Client: The target is the DUF1653 domain-containing protein: MREIKIGGKYKHYKGNLYEVIMVARDSDNPKRELVVYRGLYDSPEFGKNPVWVRSKEDFLAKVTEDGKTFFKFEEVMRKTE

The starting nanobody is: QVQLVESGGGLVRTGGSLRLSCAASGSGASDINAKWYRQAPGLQREWIATILVGQPPRYASSVEGRFTGSRENEETVYLYLNNLEPEDTAVYYCEVSPLDSDDSYWGQGTQVTVSS

Folding the sequences together gives this model.
Amino acid sequence: MREIKIGGKYKHYKGNLYEVIMVARDSDNPKRELVVYRGLYDSPEFGKNPVWVRSKEDFLAKVTEDGKTFFKFEEVMRKTE
Amino acid sequence: QVQLVESGGGLVRTGGSLRLSCAASGSGASDINAKWYRQAPGLQREWIATILVGQPPRYASSVEGRFTGSRENEETVYLYLNNLEPEDTAVYYCEVSPLDSDDSYWGQGTQVTVSS
């Protein structure tokens, strides 16, 4: 099971880039964790760097498309020396 | 929930231009990401353009410099087809995804035919 990196950058499989801000707990169900993340883009409708939330389980999920399975959000690795 | 309307195809002569439109409706207020594809008879579907919210459009090398993508508003994107050639003849498809959505919606396609 992957670990979510606070401040980490992720690419949603549809193409947009995101940055994780924090992981929160649902006060009505504290075992449910929620990933709070922001878009690395400006949206005419939602403004600059809009903030989204979804469950940790959903954020870490895999997607199957055309017989290929990959992460819904894939961490963007920095080029290192 | 999201309904997609593609339009703007037609018959043009070599060197002509068309504007394709991809409009989403339904629950309505979300920004859409769009990808354009085309498929000629007997060939595999080819990706040609990607129009992401807040980023410059990206193009396949086969159409770069001739095709231009733009966003009209939160629900509508265009693809301008310039300097058309007979090999551009195909059915053109738009795949849309509302912003921060795992879902994709496809239109039925619009026919572009380029005559010499």
């Amino acid at each position: 099971m992957r670990e979510i990196k606070i401040g980490g950058k992720y690419k949603h499989y549809k193409g947009n880039l995101y940055e994780v801000i924090m992981v929160a707990r649902d006060s009505d169900n504290p075992k449910r964790e929620l990933v709070v993340y922001r878009g690395l883009y400006d949206s005419p409708e939602f403004g600059k760097n809009p903030v989204w939330v979804r469950s940790k389980e959903d954020f870490l999920a895999k997607v199957t498309e055309d017989g290929k399975t990959f992460f819904k959000f894939e961490e963007v690795m920095r080029k290192t020396e | 929930q999201v309904q997609l309307v593609e339009s703007g195809g037609g018959l043009v002569r070599t060197g002509g231009s068309l504007r394709l439109s991809c409009a989403a409706s339904g629950s309505g207020a979300s920004d859409i990401n769009a990808k354009w594809y085309r498929q000629a008879p007997g060939l595999q579907r080819e990706w040609i353009a990607t129009i992401l919210v807040g980023q410059p459009p990206r193009y396949a090398s086969s159409v770069e410099g001739r095709f231009t993508g733009s966003r009209e508003n939160e629900e509508t994107v265009y693809l301008y087809l310039n300097n058309l050639e007979p090999e551009d003849t195909a059915v053109y498809y738009c795949e849309v995804s509302p912003l921060d959505s795992d879902d994709s919606y496809w239109g039925q396609g619009t026919q572009v035919t380029v005559s010499s």

Consultant: All structures and outcomes here are computational predictions, not assay measurements.

Client: The first trial is L99Y in CDR3, where leucine rests against target Y41 and W52. What happens?

Consultant: It is disfavored by the calculation, so the starting design remains our reference, the best so far. The variant has no reliable placement; perhaps tyrosine is too bulky beside those aromatic rings.

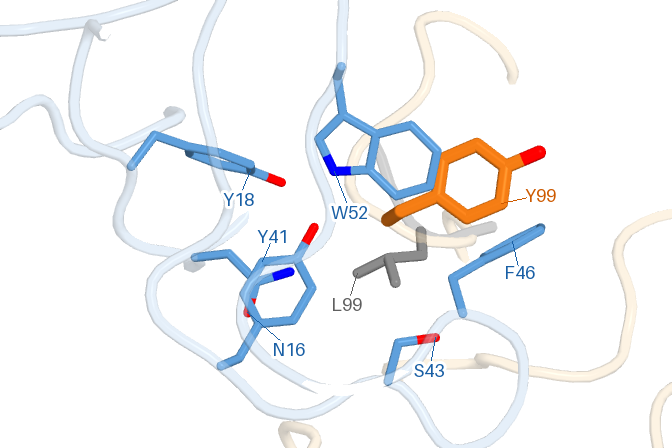
L99Y, with the old side chain gray, the new one orange, and target residues including Y41 and W52 blue. Dashes in these pictures mark polar contacts in a single prediction; the description keeps to bonds found in a majority of the models.

Client: What about L52I in CDR2? That leucine lies against target G15.

Consultant: Predicted binding is essentially unchanged, and the reference stands. Isoleucine also reaches target N16, and binder V53 and Q55 gain hydrogen bonds, but binder L99 loses contact with target W52. These shifts may cancel out.

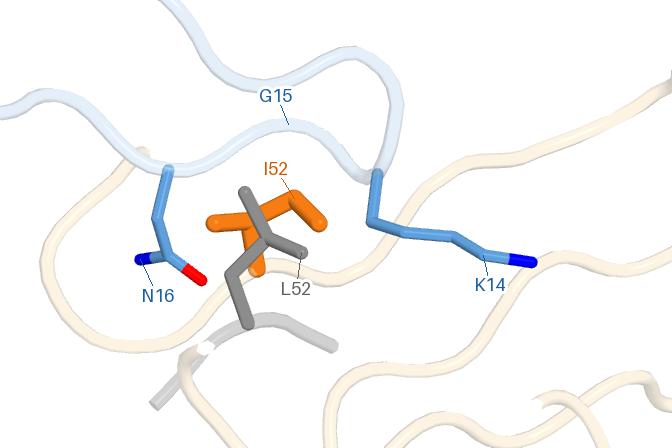
L52I beside target K14, G15 and N16.

Client: Next come L99I and D100G together. The leucine touches target Y41 and W52; the aspartate meets target W52, hydrogen-bonds to Y37 and forms a salt bridge with R54.

Consultant: The pair is predicted to bind more tightly and becomes the reference. Isoleucine sits against target Y41 and F46, while glycine only grazes the surface. Extra room may let CDR3 settle despite the lost salt bridge, but neither replacement can be credited alone.

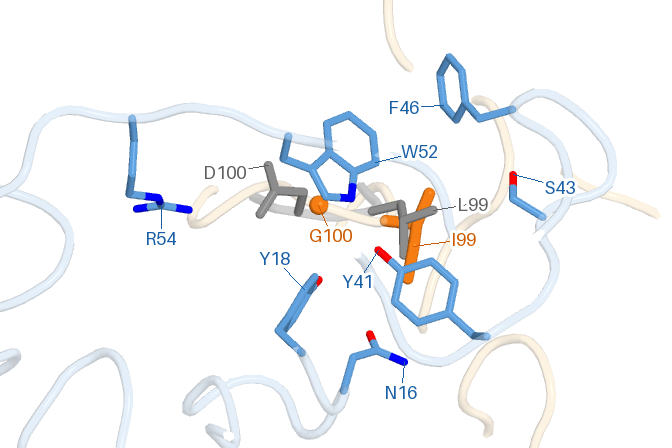
L99I and D100G among target Y41, F46, W52 and R54.

Client: And S104D, where the CDR3 serine hydrogen-bonds to target K14?

Consultant: The calculation disfavors it. Aspartate forms a salt bridge with K14 but also lies near target E65, whose repulsion may outweigh that gain.

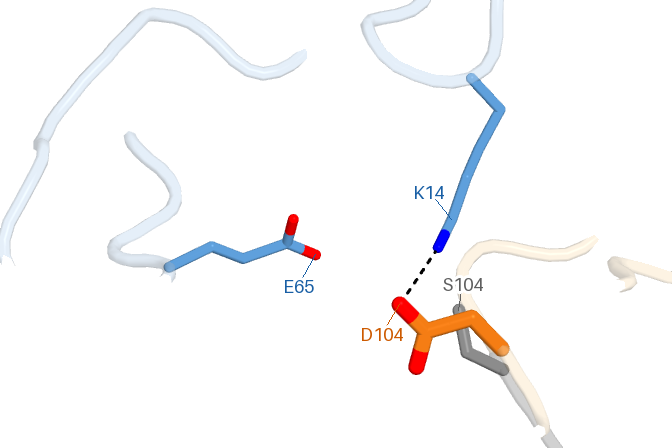
S104D with target K14 and E65.

Client: How does I99W fare, replacing the isoleucine against target Y41 and F46?

Consultant: It is predicted to bind far more weakly. No dependable arrangement emerges, as with tyrosine, suggesting that this patch has little room for large rings.

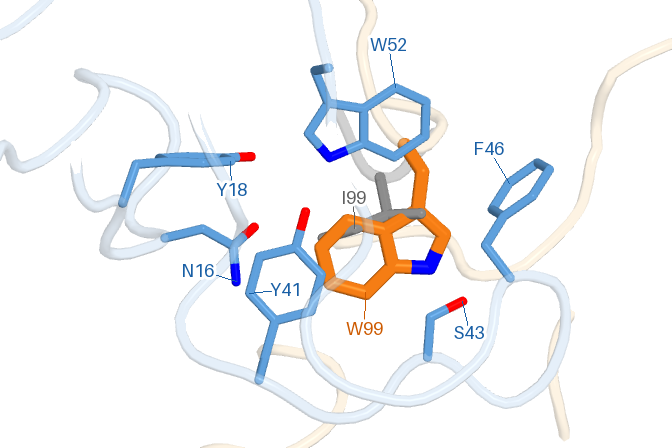
I99W near target Y41, F46 and W52.

Client: What of S104Q, again replacing the serine bonded to target K14?

Consultant: Weaker binding is predicted. Glutamine lies along K14 and hydrogen-bonds to both it and target E65, so the contacts do not explain the decline.

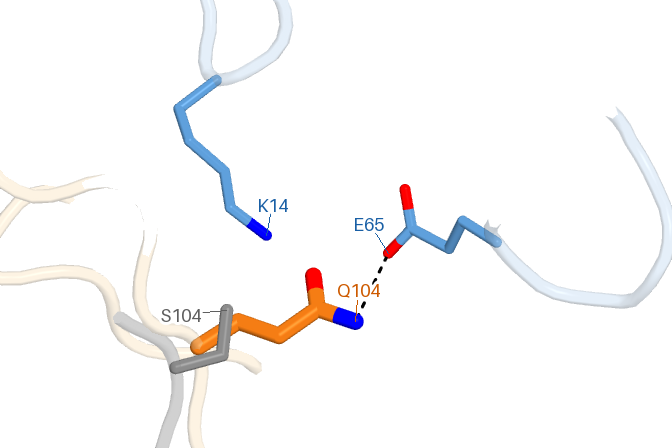
S104Q alongside target K14 and E65.

Client: In CDR1, D31 hydrogen-bonds to target S43 and the backbone of E45, resting against E45 despite their shared charge. What does D31Q do?

Consultant: It is disfavored. Glutamine keeps the S43 bond and removes the repulsion, but loses the contacts with E45. The shorter aspartate may fit this target loop better.

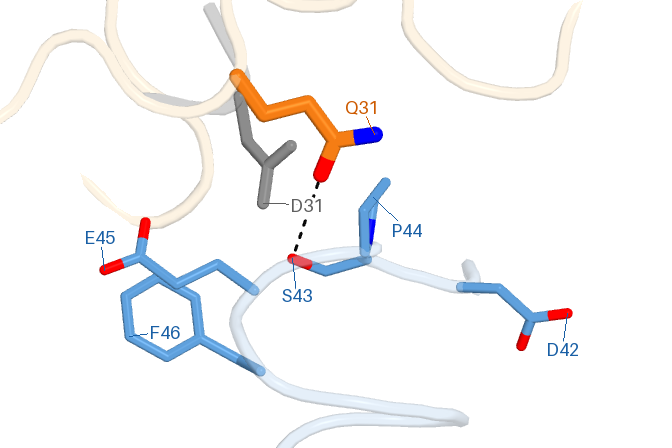
D31Q by target S43, P44 and E45.

Client: E95 in CDR3 forms a salt bridge with target K14, close to the target's acidic E65. What about E95Y?

Consultant: That variant is expected to bind more weakly. Tyrosine hydrogen-bonds to E65, which probably fails to repay the lost charge pairing with K14.

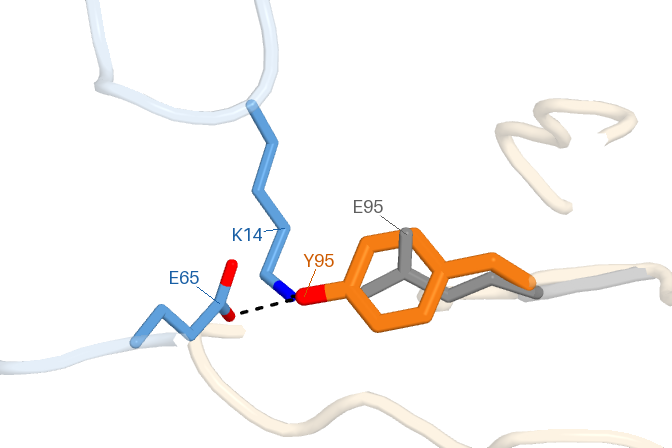
E95Y with target K14 and E65.

Client: D102 in CDR3 forms salt bridges with target R54 and K72 and hydrogen-bonds to target H12 and, through its backbone, Y13. How does D102A compare?

Consultant: The calculation strongly disfavors it and cannot place the nanobody with confidence. Alanine has no carboxylate to pair with those basic residues, so an anchor is probably lost.

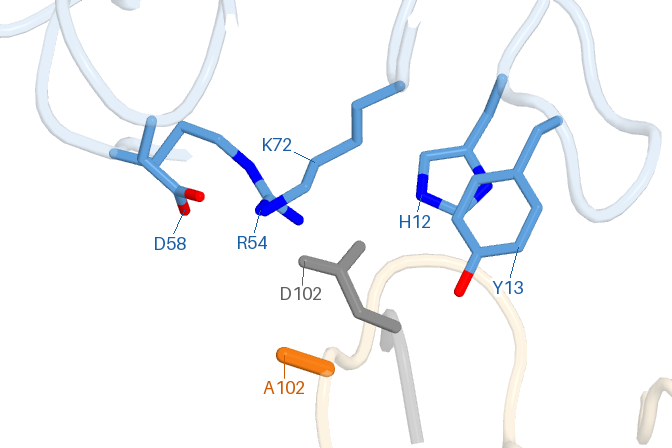
D102A among target H12, Y13, R54 and K72.

Client: Next door, S101 only brushes target H12 and K14. What happens with S101T?

Consultant: Tighter binding is predicted, and it joins I99 and G100 in the reference. Threonine's own contact stays marginal, but binder D102 now nestles against target Y13. The branched side chain may help shape the loop.

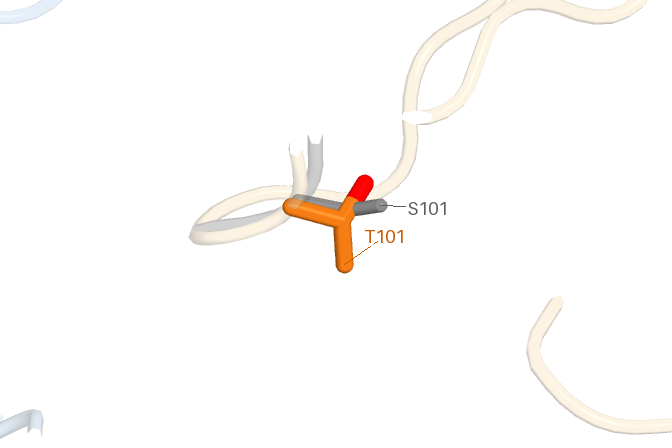
S101T, with no target residue near enough to draw.

Client: And G100S? The glycine skims target Y18, Y41, W52 and R54.

Consultant: It is heavily disfavored. Serine presses against W52, while binder D102 loses its packing against target Y13. The loop may need glycine's small size or unusual backbone freedom.

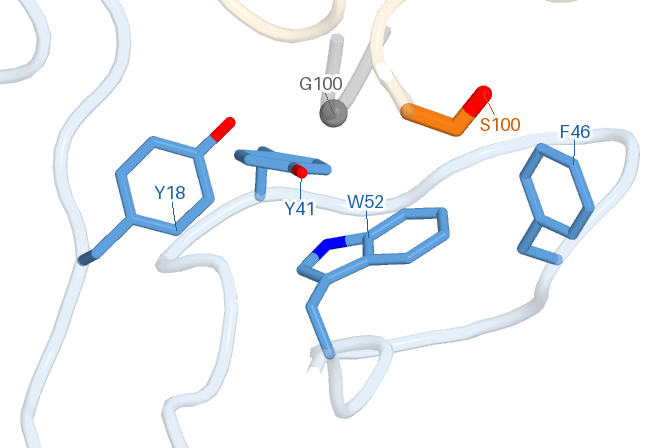
G100S near target Y18, Y41 and W52.

Client: Q55 in CDR2 has no lasting contact with the target. What does Q55W bring?

Consultant: Much weaker predicted binding, with no trustworthy binding geometry. Lost contacts cannot account for this, though the large ring might obstruct the approach.

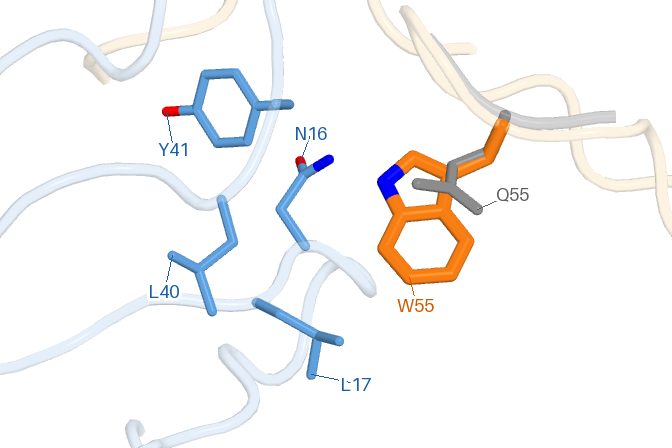
Q55W laid onto the earlier design's pose, near target N16, L17, L40 and Y41.

Client: How about N33V in CDR1, where asparagine hydrogen-bonds to target N16?

Consultant: It is favored by the calculation and enters the reference. Valine scarcely reaches target K14 and N16, but binder L52 now touches N16, the backbone of binder V53 hydrogen-bonds to it, and binder Q55 meets target L17. Giving up the original bond may let CDR2 move closer.

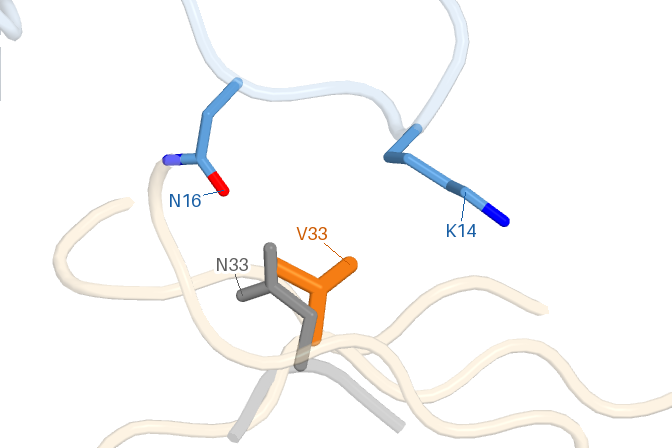
N33V beside target K14 and N16.

Client: Binder D31 now touches target P44 while keeping its bonds to S43 and the E45 backbone. What about D31N?

Consultant: The variant is predicted to bind more weakly. Asparagine still hydrogen-bonds to S43 and E45, so the contacts offer no clear explanation; the carboxylate may simply be a better acceptor here.

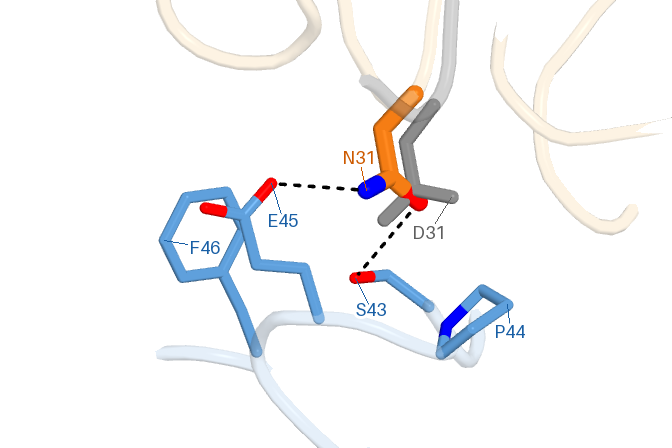
D31N next to target S43, P44 and E45.

Client: And D31G, removing that same side chain from target S43, P44 and E45?

Consultant: The calculation disfavors it. Glycine holds no steady contact, and although binder S30 now leans against E45, that apparently cannot replace aspartate's hydrogen bonds.

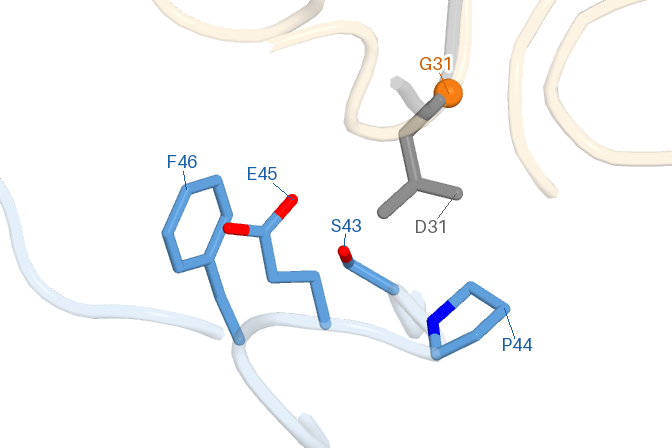
D31G with target S43, P44 and E45.

Client: What about S30D with I99N? The CDR1 serine hydrogen-bonds to target E45, and the isoleucine contacts target N16, Y41 and F46.

Consultant: Predicted binding is far weaker, and no convincing complex forms. Aspartate may repel E45, and asparagine may suit the aromatic patch poorly, but this trial cannot separate the effects.

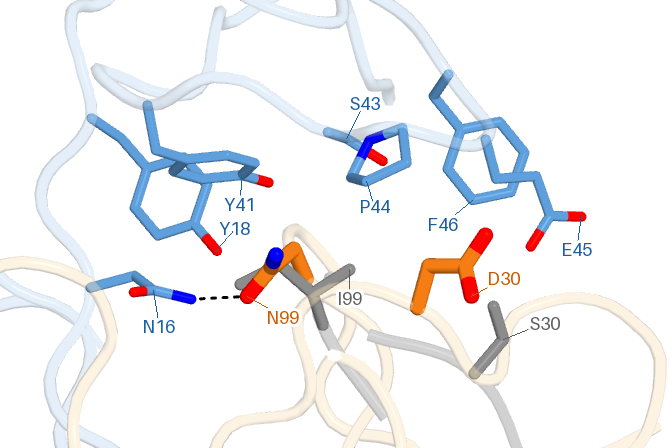
S30D and I99N near target Y41, E45 and F46.

Client: How does S104R do, in place of the serine bonded to target K14?

Consultant: It is strongly disfavored, leaving the nanobody's position uncertain. Arginine might repel K14, but since acidic and neutral replacements are also disfavored, size is the likelier common problem.

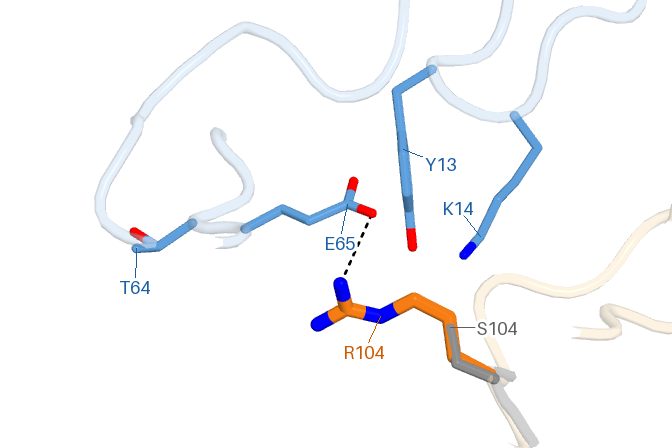
S104R near target Y13, K14 and E65.

Client: Which design comes out best overall?

Consultant: The one carrying N33V, L99I, D100G and S101T. It is predicted to bind far more tightly than the start, with moderate confidence in its modelled interface.

Its sequence is: QVQLVESGGGLVRTGGSLRLSCAASGSGASDIVAKWYRQAPGLQREWIATILVGQPPRYASSVEGRFTGSRENEETVYLYLNNLEPEDTAVYYCEVSPIGTDDSYWGQGTQVTVSS

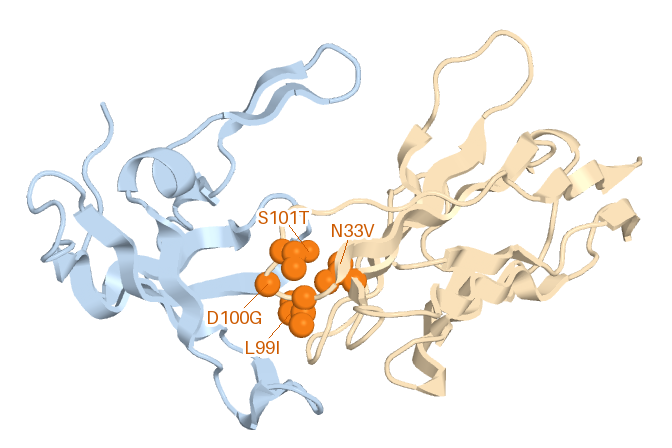
The final complex, with the target pale blue, the binder pale orange and side chains that differ from the start as orange spheres.

Client: So what does this target want from a binder?

Consultant: The predictions favor acidic side chains facing its basic ones: binder D102 against target R54 and K72, and binder E95 against target K14, supported by a small serine at 104. For the aromatic patch around target Y41 and F46, they favor a medium-sized aliphatic residue at binder position 99, followed by glycine and threonine. In CDR1, they prefer aspartate at 31 for hydrogen bonding to the target's S43 loop, and valine at 33, which seems to help CDR2 engage.

They argue against aromatic rings at binder positions 55, 95 and 99, larger residues at 104, even a serine at 100, and losing the carboxylate at 31 or 102. An added hydrogen bond or salt bridge does not guarantee tighter predicted binding; how the whole loop fits appears to matter as much.